Interviewer: The target is a 5'-deoxynucleotidase from Mesangiospermae: MAVNSPTHLAPPPLPSLSRSSFAFVSRIFLRPASPSAFPWRTLVSLRAQPPNTDGYASKQPLGLENSEPSFRSTGSPSSSSVIDFLTLCHRLKTTKRKGWINHGINGPESIADHMYRMALMSLIAGDLPGVNRERCIKIALVHDIAEAIVGDITPSDGVPKEEKSRRESAALHEMCQLLGGGMRAEEIKELWAEYENNSSLEANLVKDFDKVELILQAFEYEIEHGKVLDEFFHSTAGKFQTEVGKSWAAEVLTRRNSRLTNSHN

The starting nanobody, numbered sequentially along its chain, is: EVQLVESGGGLVQAGGSLRLSCVASGIGANLDNMAWYRQPPGNERDWVATIVGKVTIYADSVKGRFTVSRDNAKNTLYLQMNSLEPEDTATYYCWDQQRDIWGQGTLVTVSS

Computed backbone of the complex, before any changes:
């Protein structure tokens, strides 16, 4: 007996645990040789070059007839571009962190809340040898900025890590175009890439602050919501790279262990 | 609640064009944070494009051929597909990422 199918309302995305797990492992062990997709380095290099004075062959010195209208425009974006960019960034304030939603936390922190506390961690970490504190603050402020476009993609979403990075890079490029390019847009791209590639002492520290902020927030939610959020502590275990990160994480874990002991397990 | 309905799919020859529509309806419907996905026959759902505010990003396989746009007055999201290839054969879905709501899909078949 054939039964008519009901109206198809909405097929959800099909998560693939093995595909997501495989992509994560592949990124850890297999570094892509792909170069950056950003052409801005070439453009910045051209703008930074002094006016050419080297006449090859019988060339006369060239005036500025074809000079780039580079930094003479002050590098400041128009007010319209600034407001468009800031209006887009508003989504960081209204997009809830998906990891908490996935664990049934109602009204959780936004992406912007997370980024702000990491910047605060950078500010209060003290003077560390060889570390530029202001750069750490800037990295914290921009490292998740592409999530205004791509959202907070978690491992459970079935998106391979390389594809997530590609979407974020594309989003960042478009956000910088919206801002109008220039020196501030180039700085945002550099800070984002520095974090993404974990390529400096500052990036190492801010990566640790991302993990400290995560477990601190998980601990606070365990208290506030009466939930057990072991996954977040487990996923960060052994991944801290800096002494500050290890020290702050140990304090969070000490407090959590004290609470768990008092709750009769 | 918000509902999404895709249309405009069909059979088209390679090199041809189609425009898909996704109409949003219901209380609170808006198109600020939307995406297109496609599911080839027998395969996993693939991301095609995302639009948030004035910014749009595309999968590499469709960049330069596909264009997302919206008409907020009609609560309609569009996917303009040009230079279609047999590999573009799939069921196309629109997705409201903020509300996690999917349309029913519209089938596109590209014949050689």
């Amino acid at each position: 007996m054939a039964v008519n199918s009901p109206t198809h309302l909405a097929p959800p995305p099909l998560p693939s645990l093995s595909r997501s797990s495989f992509a994560f492992v592949s990124r850890i062990f297999l570094r892509p040789a792909s170069p950056s997709a950003f052409p801005w380095r070439t453009l910045v290099s051209l703008r930074a070059q002094p006016p050419n004075t080297d006449g090859y062959a019988s060339k006369q010195p060239l005036g500025l007839e074809n000079s780039e209208p580079s930094f003479r425009s002050t590098g400041s974006p128009s007010s319209s571009s600034v407001i468009d960019f800031l209006t887009l960034c508003h989504r960081l304030k209204t997009t809830k962190r998906k990891g908490w939603i996935n664990h049934g936390i109602n009204g959780p922190e936004s992406i912007a809340d997370h980024m702000y506390r990491m910047a605060l961690m950078s500010l209060i970490a003290g003077d560390l040898p060889g570390v530029n504190r202001e750069r750490c603050i800037k990295i914290a402020l921009v490292h998740d900025i592409a999530e205004a476009i791509v959202g907070d993609i978690t491992p459970s979403d079935g998106v391979p890590k390389e594809e997530k990075s590609r979407r974020e890079s594309a989003a960042l490029h478009e956000m910088c175009q919206l801002l109008g390019g220039g020196m501030r847009a180039e700085e945002i791209k550099e800070l984002w890439a520095e974090y993404e590639n974990n390529s400096s002492l500052e990036a190492n520290l801010v990566k640790d602050f991302d993990k400290v902020e995560l477990i601190l927030q998980a601990f606070e939610y365990e208290i506030e919501h009466g939930k057990v959020l072991d996954e977040f502590f487990h996923s960060t275990a052994g991944k801290f790279q800096t002494e500050v990160g290890k020290s702050w994480a140990a304090e969070v874990l000490t407090r959590r262990n004290s609470r768990l002991t008092n709750s009769h397990n | 609640e918000v509902q999404l309905v895709e249309s405009g799919g069909g059979l088209v020859q390679a090199g041809g064009s189609l425009r898909l529509s996704c109409v949003a309806s219901g209380i609170g419907a808006n198109l600020d944070n939307m995406a297109w996905y496609r599911q080839p026959p027998g395969n996993e759902r693939d991301w095609v494009a995302t639009i948030v505010g004035k910014v749009t990003i595309y999968a590499d396989s469709v960049k330069g051929r596909f264009t997302v746009s919206r008409d907020n007055a009609k609560n309609t999201l569009y996917l303009q597909m040009n230079s279609l290839e047999p590999e573009d054969t799939a069921t196309y879905y629109c997705w409201d990422q903020q509300r996690d709501i999917w349309g029913q899909g519209t089938l596109v078949t590209v014949s050689s």

Designer: All structures and binding effects here are computed predictions, not experimental measurements.

Interviewer: Describe the change in predicted affinity resulting from G53Y.

Designer: Predicted affinity rises sharply. Gly53, in the binder's CDR2, only grazes the target's Arg91. Tyrosine lies against the target's helical Asp84, Thr87 and Leu88 and hydrogen-bonds to Asp84, so a ring with a polar tip seems to suit this mixed surface. The binder shifts and its Val55 leaves Leu88. This candidate becomes the parent sequence.

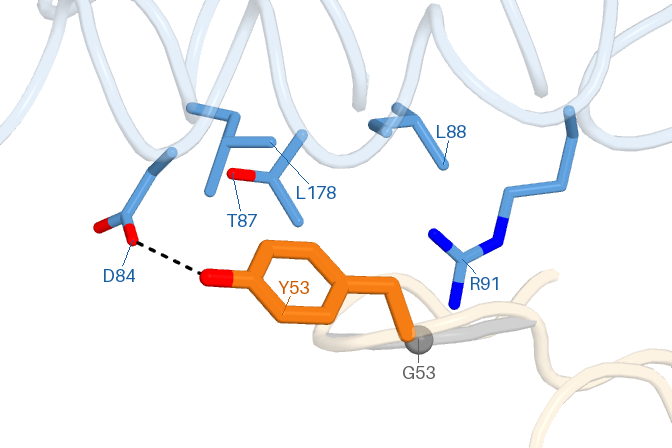
G53Y beside target Asp84, Thr87 and Leu88, with the old side chain gray, the new one orange and target residues blue. Each close-up shows one of several predicted models, with close polar atoms joined by dashes; the text goes by what most predictions agree on, which may be fewer bonds.

Interviewer: Would you expect Q98E to loosen the binder's hold?

Designer: No, the predicted hold is about unchanged. In CDR3, Gln98 brushes the target's Thr94, while glutamate brushes Arg91, apparently too lightly for the opposite charges to help. The parent sequence stays.

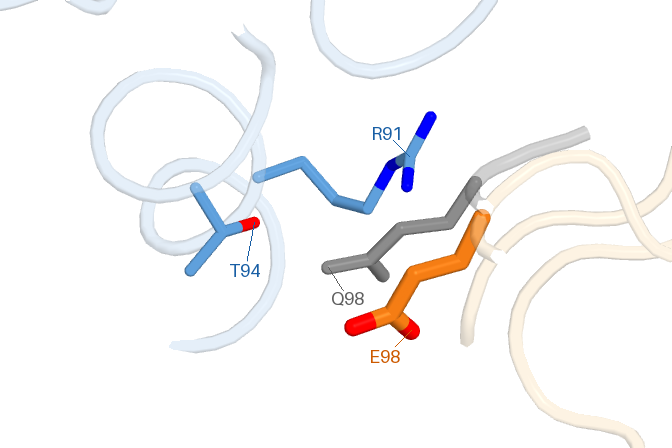
Q98E near target Arg91 and Thr94.

Interviewer: Is V55N likely to strengthen binding?

Designer: No, it is predicted to weaken it greatly. Val55 in CDR2 rests against the target's Ile149, Glu174 and Leu178, and with asparagine no reliable binding arrangement emerges. A polar amide probably sits poorly on this largely greasy patch, and valine stays.

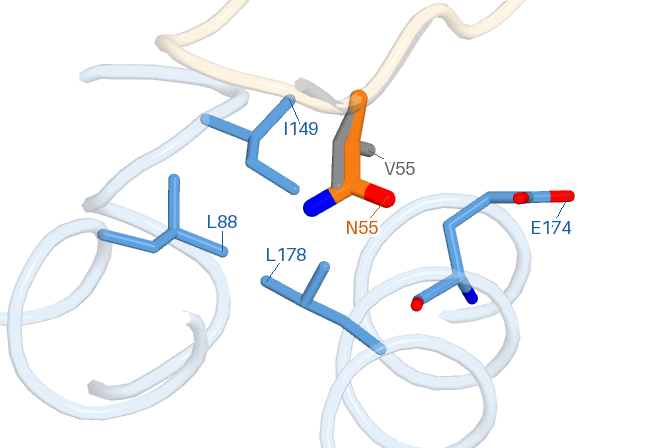
V55N overlaid on the parent's pose, with target Ile149, Glu174 and Leu178.

Interviewer: How does predicted affinity respond to Y58F?

Designer: It holds roughly steady. This CDR2 residue hydrogen-bonds to the target's Arg166 through its own backbone in both versions, which may be why the hydroxyl is dispensable. The substitution is not kept.

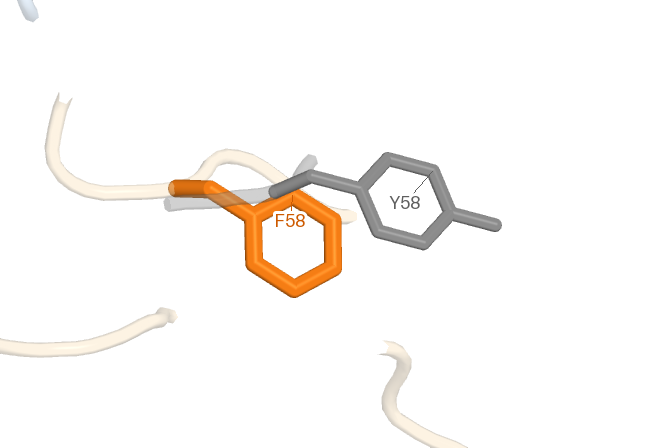
Y58F, with no target residue close enough to draw.

Interviewer: Would V52F + Y53T + V55L loosen the hold?

Designer: Yes, the predicted hold loosens drastically, and the binder cannot be placed with confidence. In the parent sequence, Val52 meets the target's Leu88, Arg91 and Ile149, Tyr53 bonds to Asp84, and Val55 covers the patch around Leu178. Crowding or loss of the tyrosine could be responsible, but these CDR2 changes cannot be separated. None is kept.

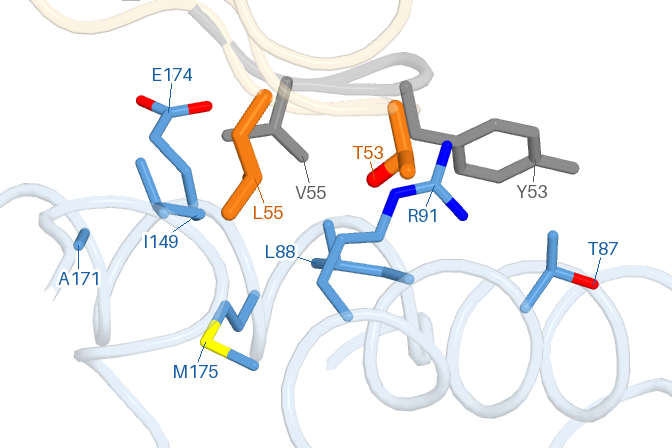
Y53T + V55L overlaid on the parent's pose, with target Thr87, Leu88, Ile149 and Glu174.

Interviewer: Is V52A + T56A + Q98E likely to strengthen binding?

Designer: Yes, stronger binding is predicted, and this becomes the parent sequence. Ala52 keeps the target's Ile149 but gives up Leu88 and Arg91, while position 56 still only skims Glu174. The binder's Glu98 now forms a salt bridge with Arg91, its Asn33 settles against that arginine, and its Lys54 leaves Leu178. Q98E alone is neutral, so perhaps the smaller residue at 52 lets the charges pair, though no substitution can take sole credit.

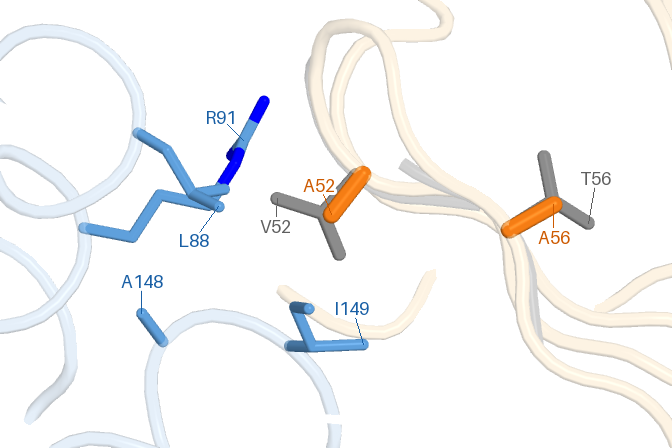
V52A + T56A with target Leu88, Arg91, Ala148 and Ile149.

Interviewer: What does V55A do to predicted affinity?

Designer: It stays about level. Alanine keeps the target's Ile149 but loses Glu174 and Leu178, while the binder's Lys54 regains Leu178. Set beside asparagine, this suggests that being nonpolar matters more here than filling the space. The parent sequence retains valine.

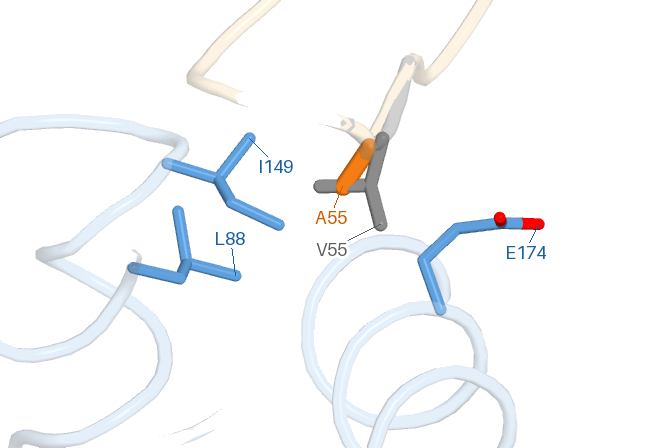
V55A with target Leu88, Ile149 and Glu174, the parent overlaid on the new pose.

Interviewer: Would you expect T50L + A52L + A59D to loosen the hold?

Designer: Yes, severely, with no dependable complex predicted. In CDR2, Thr50 and Ala52 both touch the target's Ile149, and Ala59 just reaches Arg166. Two leucines may overcrowd Ile149, although the new aspartate could contribute. The candidate is dropped.

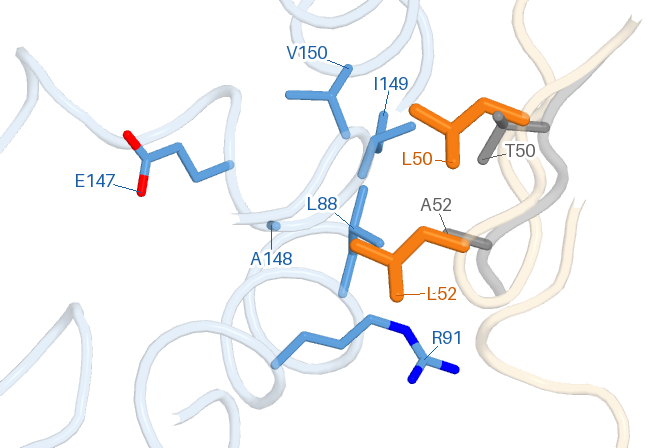
T50L + A52L overlaid on the parent's pose, with target Arg91, Ala148, Ile149 and Val150.

Interviewer: Is I57Y likely to strengthen binding?

Designer: No, predicted binding is far weaker. Ile57 in CDR2 nestles among the target's Ile149, Ala170 and Ala171, whereas the tyrosine version finds no convincing placement. Its long ring is probably too large for that nonpolar niche between helices. Isoleucine stays.

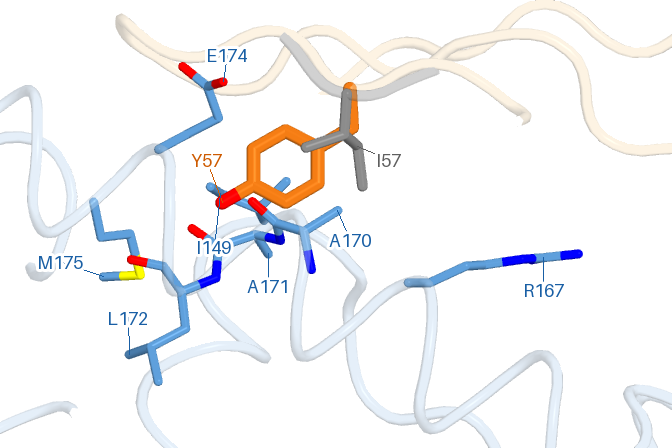
I57Y overlaid on the parent's pose, with target Ile149, Ala170 and Ala171.

Interviewer: Describe the effect of A52W on predicted affinity.

Designer: It falls steeply. Alanine touches only the target's Ile149; tryptophan adds Leu88 and Arg91, with a hydrogen bond to the Leu88 backbone, and the binder's Tyr53 and Lys54 reach Leu178. These gains do not explain the fall, though the bulk may force a less favorable fit. Alanine stays.

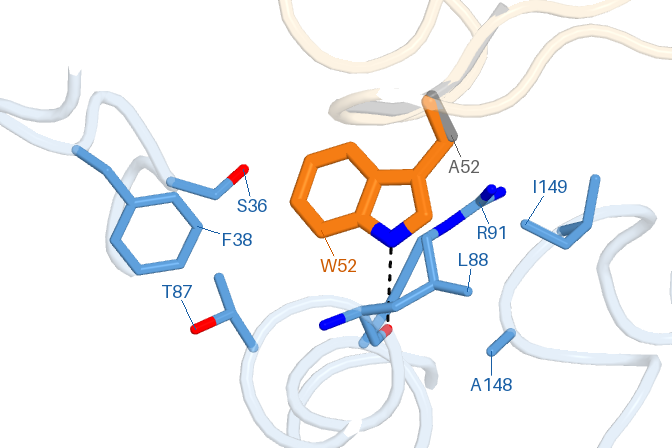
A52W with target Leu88, Arg91 and Ile149, the parent overlaid on the new pose.

Interviewer: Would D32N + Y53L + E98G loosen the hold?

Designer: Yes, the modelled hold loosens. Asp32 in CDR1 and Glu98 both form salt bridges with the target's Arg91; asparagine merely leans on it and glycine hardly reaches it. Leu53 covers the same residues as tyrosine without the hydrogen bond to Asp84. Those polar losses plausibly outweigh new bonds from the binder's Asn33 to the target backbone at Ala148 and Ile149. The parent sequence stands.

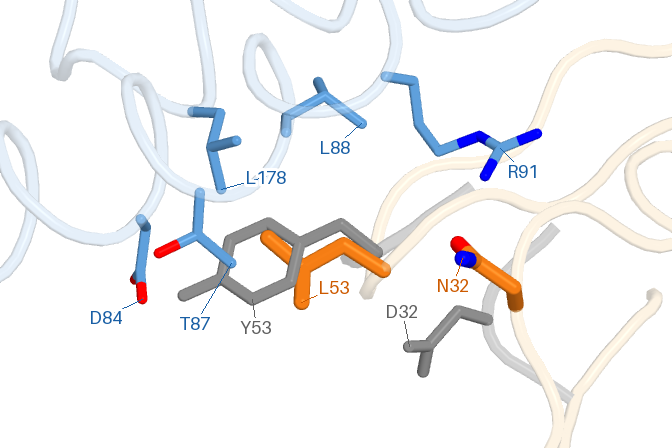
D32N + Y53L with target Asp84, Thr87, Leu88 and Arg91, the parent overlaid on the new pose.

Interviewer: Is D32E + T50K + Y53H likely to strengthen binding?

Designer: No, much weaker binding is expected. Glu32 keeps the charge yet loses the target's Arg91, and His53 retains Thr87 and Leu88 but loses Asp84. Lys50 trades packing against Ile149 for a hydrogen bond to its backbone. Side-chain length may matter alongside charge, but the cause is not isolated. Nothing carries forward.

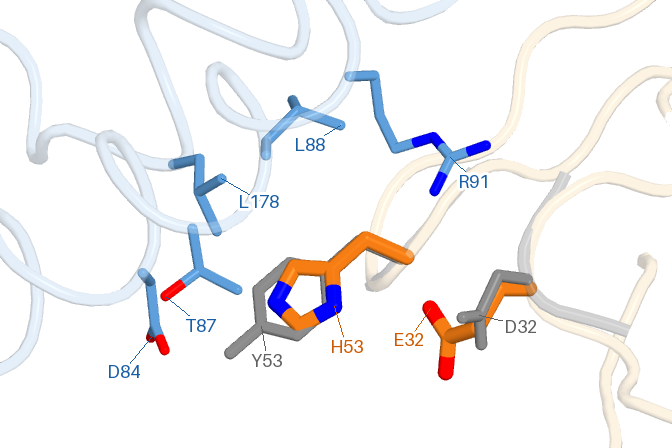
D32E + Y53H with target Asp84, Thr87, Leu88 and Arg91.

Interviewer: How does predicted affinity change with T50V?

Designer: It falls. Valine sits against the target's Ile149 as threonine does, and the binder's Asn33 gains a bond to the Ala148 backbone, so the contacts leave this unexplained. Since the two side chains are similar in shape, the hydroxyl may matter. Threonine stays.

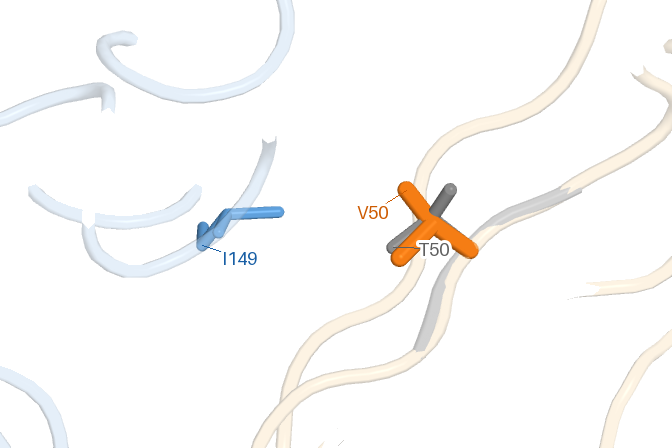
T50V with target Ile149, the parent overlaid on the new pose.

Interviewer: Would you expect N30G to loosen the hold?

Designer: No, the predicted hold tightens. Neither residue at this CDR1 position makes a lasting target contact, but the binder shifts: its Asp32 adds packing against Arg91, and its Asn33 hydrogen-bonds to the target backbone at Ala148 and Ile149. Glycine's backbone freedom may let the loop settle better. This becomes the parent sequence.

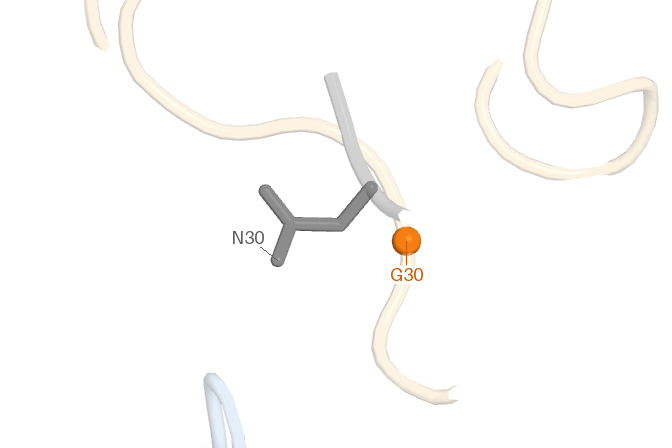
N30G with the parent overlaid on the new pose and no target residue close enough to draw.

Interviewer: Is Y53W + Q97E + D100S likely to strengthen binding?

Designer: No, it is predicted to weaken it. Trp53 preserves the packing but not the hydrogen bond to the target's Asp84, and the binder's Lys54 stops packing there. In CDR3, Gln97's bond to the Ile149 backbone gives way to a salt bridge between Glu97 and the target's Lys98, while position 100 has no stable contact either way. The lost bonds may outweigh that bridge and a new bond from the binder's Asn33 to Arg91. The candidate is set aside.

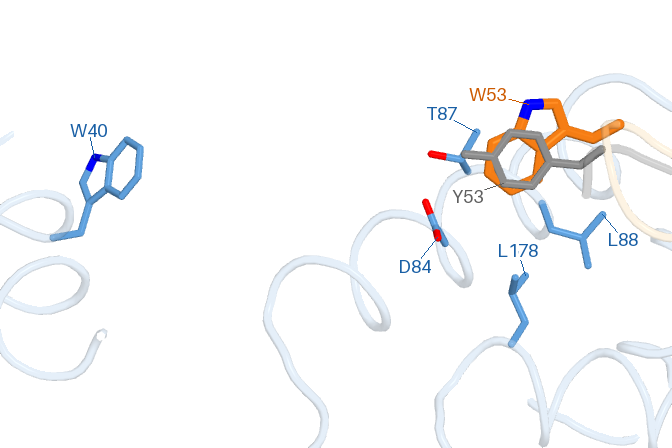
Y53W with target Asp84, Thr87, Leu88 and Leu178.

Interviewer: Describe the change in predicted affinity from L31Q.

Designer: It holds about steady. Neither leucine nor glutamine at this CDR1 position engages the target consistently, which probably explains the indifference. The parent sequence stays.

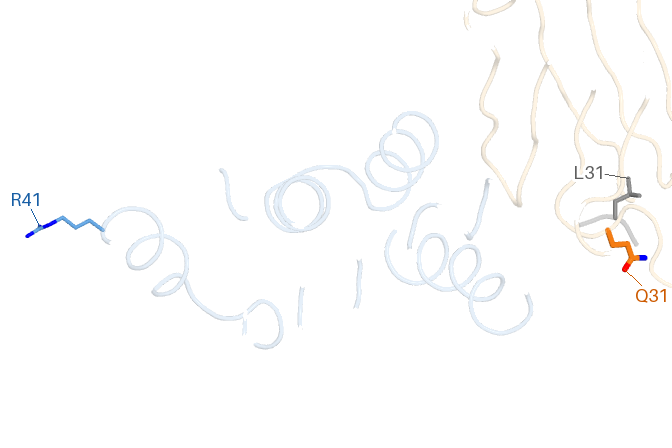
L31Q near target Arg41.

Interviewer: Which design comes out best overall?

Designer: The one carrying N30G + V52A + G53Y + T56A + Q98E. It has a confidently modelled interface and is predicted to bind far better than the start: EVQLVESGGGLVQAGGSLRLSCVASGIGAGLDNMAWYRQPPGNERDWVATIAYKVAIYADSVKGRFTVSRDNAKNTLYLQMNSLEPEDTATYYCWDQERDIWGQGTLVTVSS

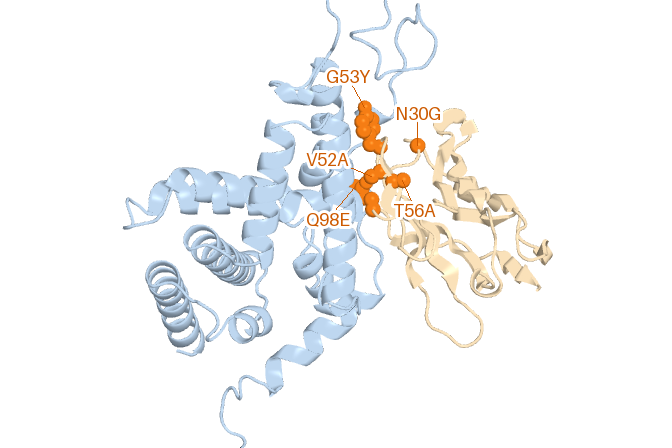
The whole final complex, target pale blue and binder pale orange, with side chains that differ from the start as orange spheres.

Interviewer: What does this target want from a binder?

Designer: The predictions favor tyrosine at binder position 53, covering the target's Thr87 and Leu88 while bonding to Asp84, which also pairs with the binder's Lys54. They favor acidic Asp32 and Glu98 around the target's Arg91, although Glu98 brings no gain when introduced alone.

Around the target's Ile149, they favor compact side chains: Thr50, a small residue at 52, valine or alanine at 55, and Ile57. The binder's Asn33 and Gln97 offer amides to the target backbone there, and Gly30 appears to help indirectly. In the framework, Trp47 rests against the target's Arg167 and Asp60 pairs with Arg166, though neither is varied.

The predictions discourage large rings at 52 or 57, asparagine at 55, valine at 50, and combinations that sacrifice the Asp84 hydrogen bond or the Arg91 salt bridges, even when they add contacts elsewhere.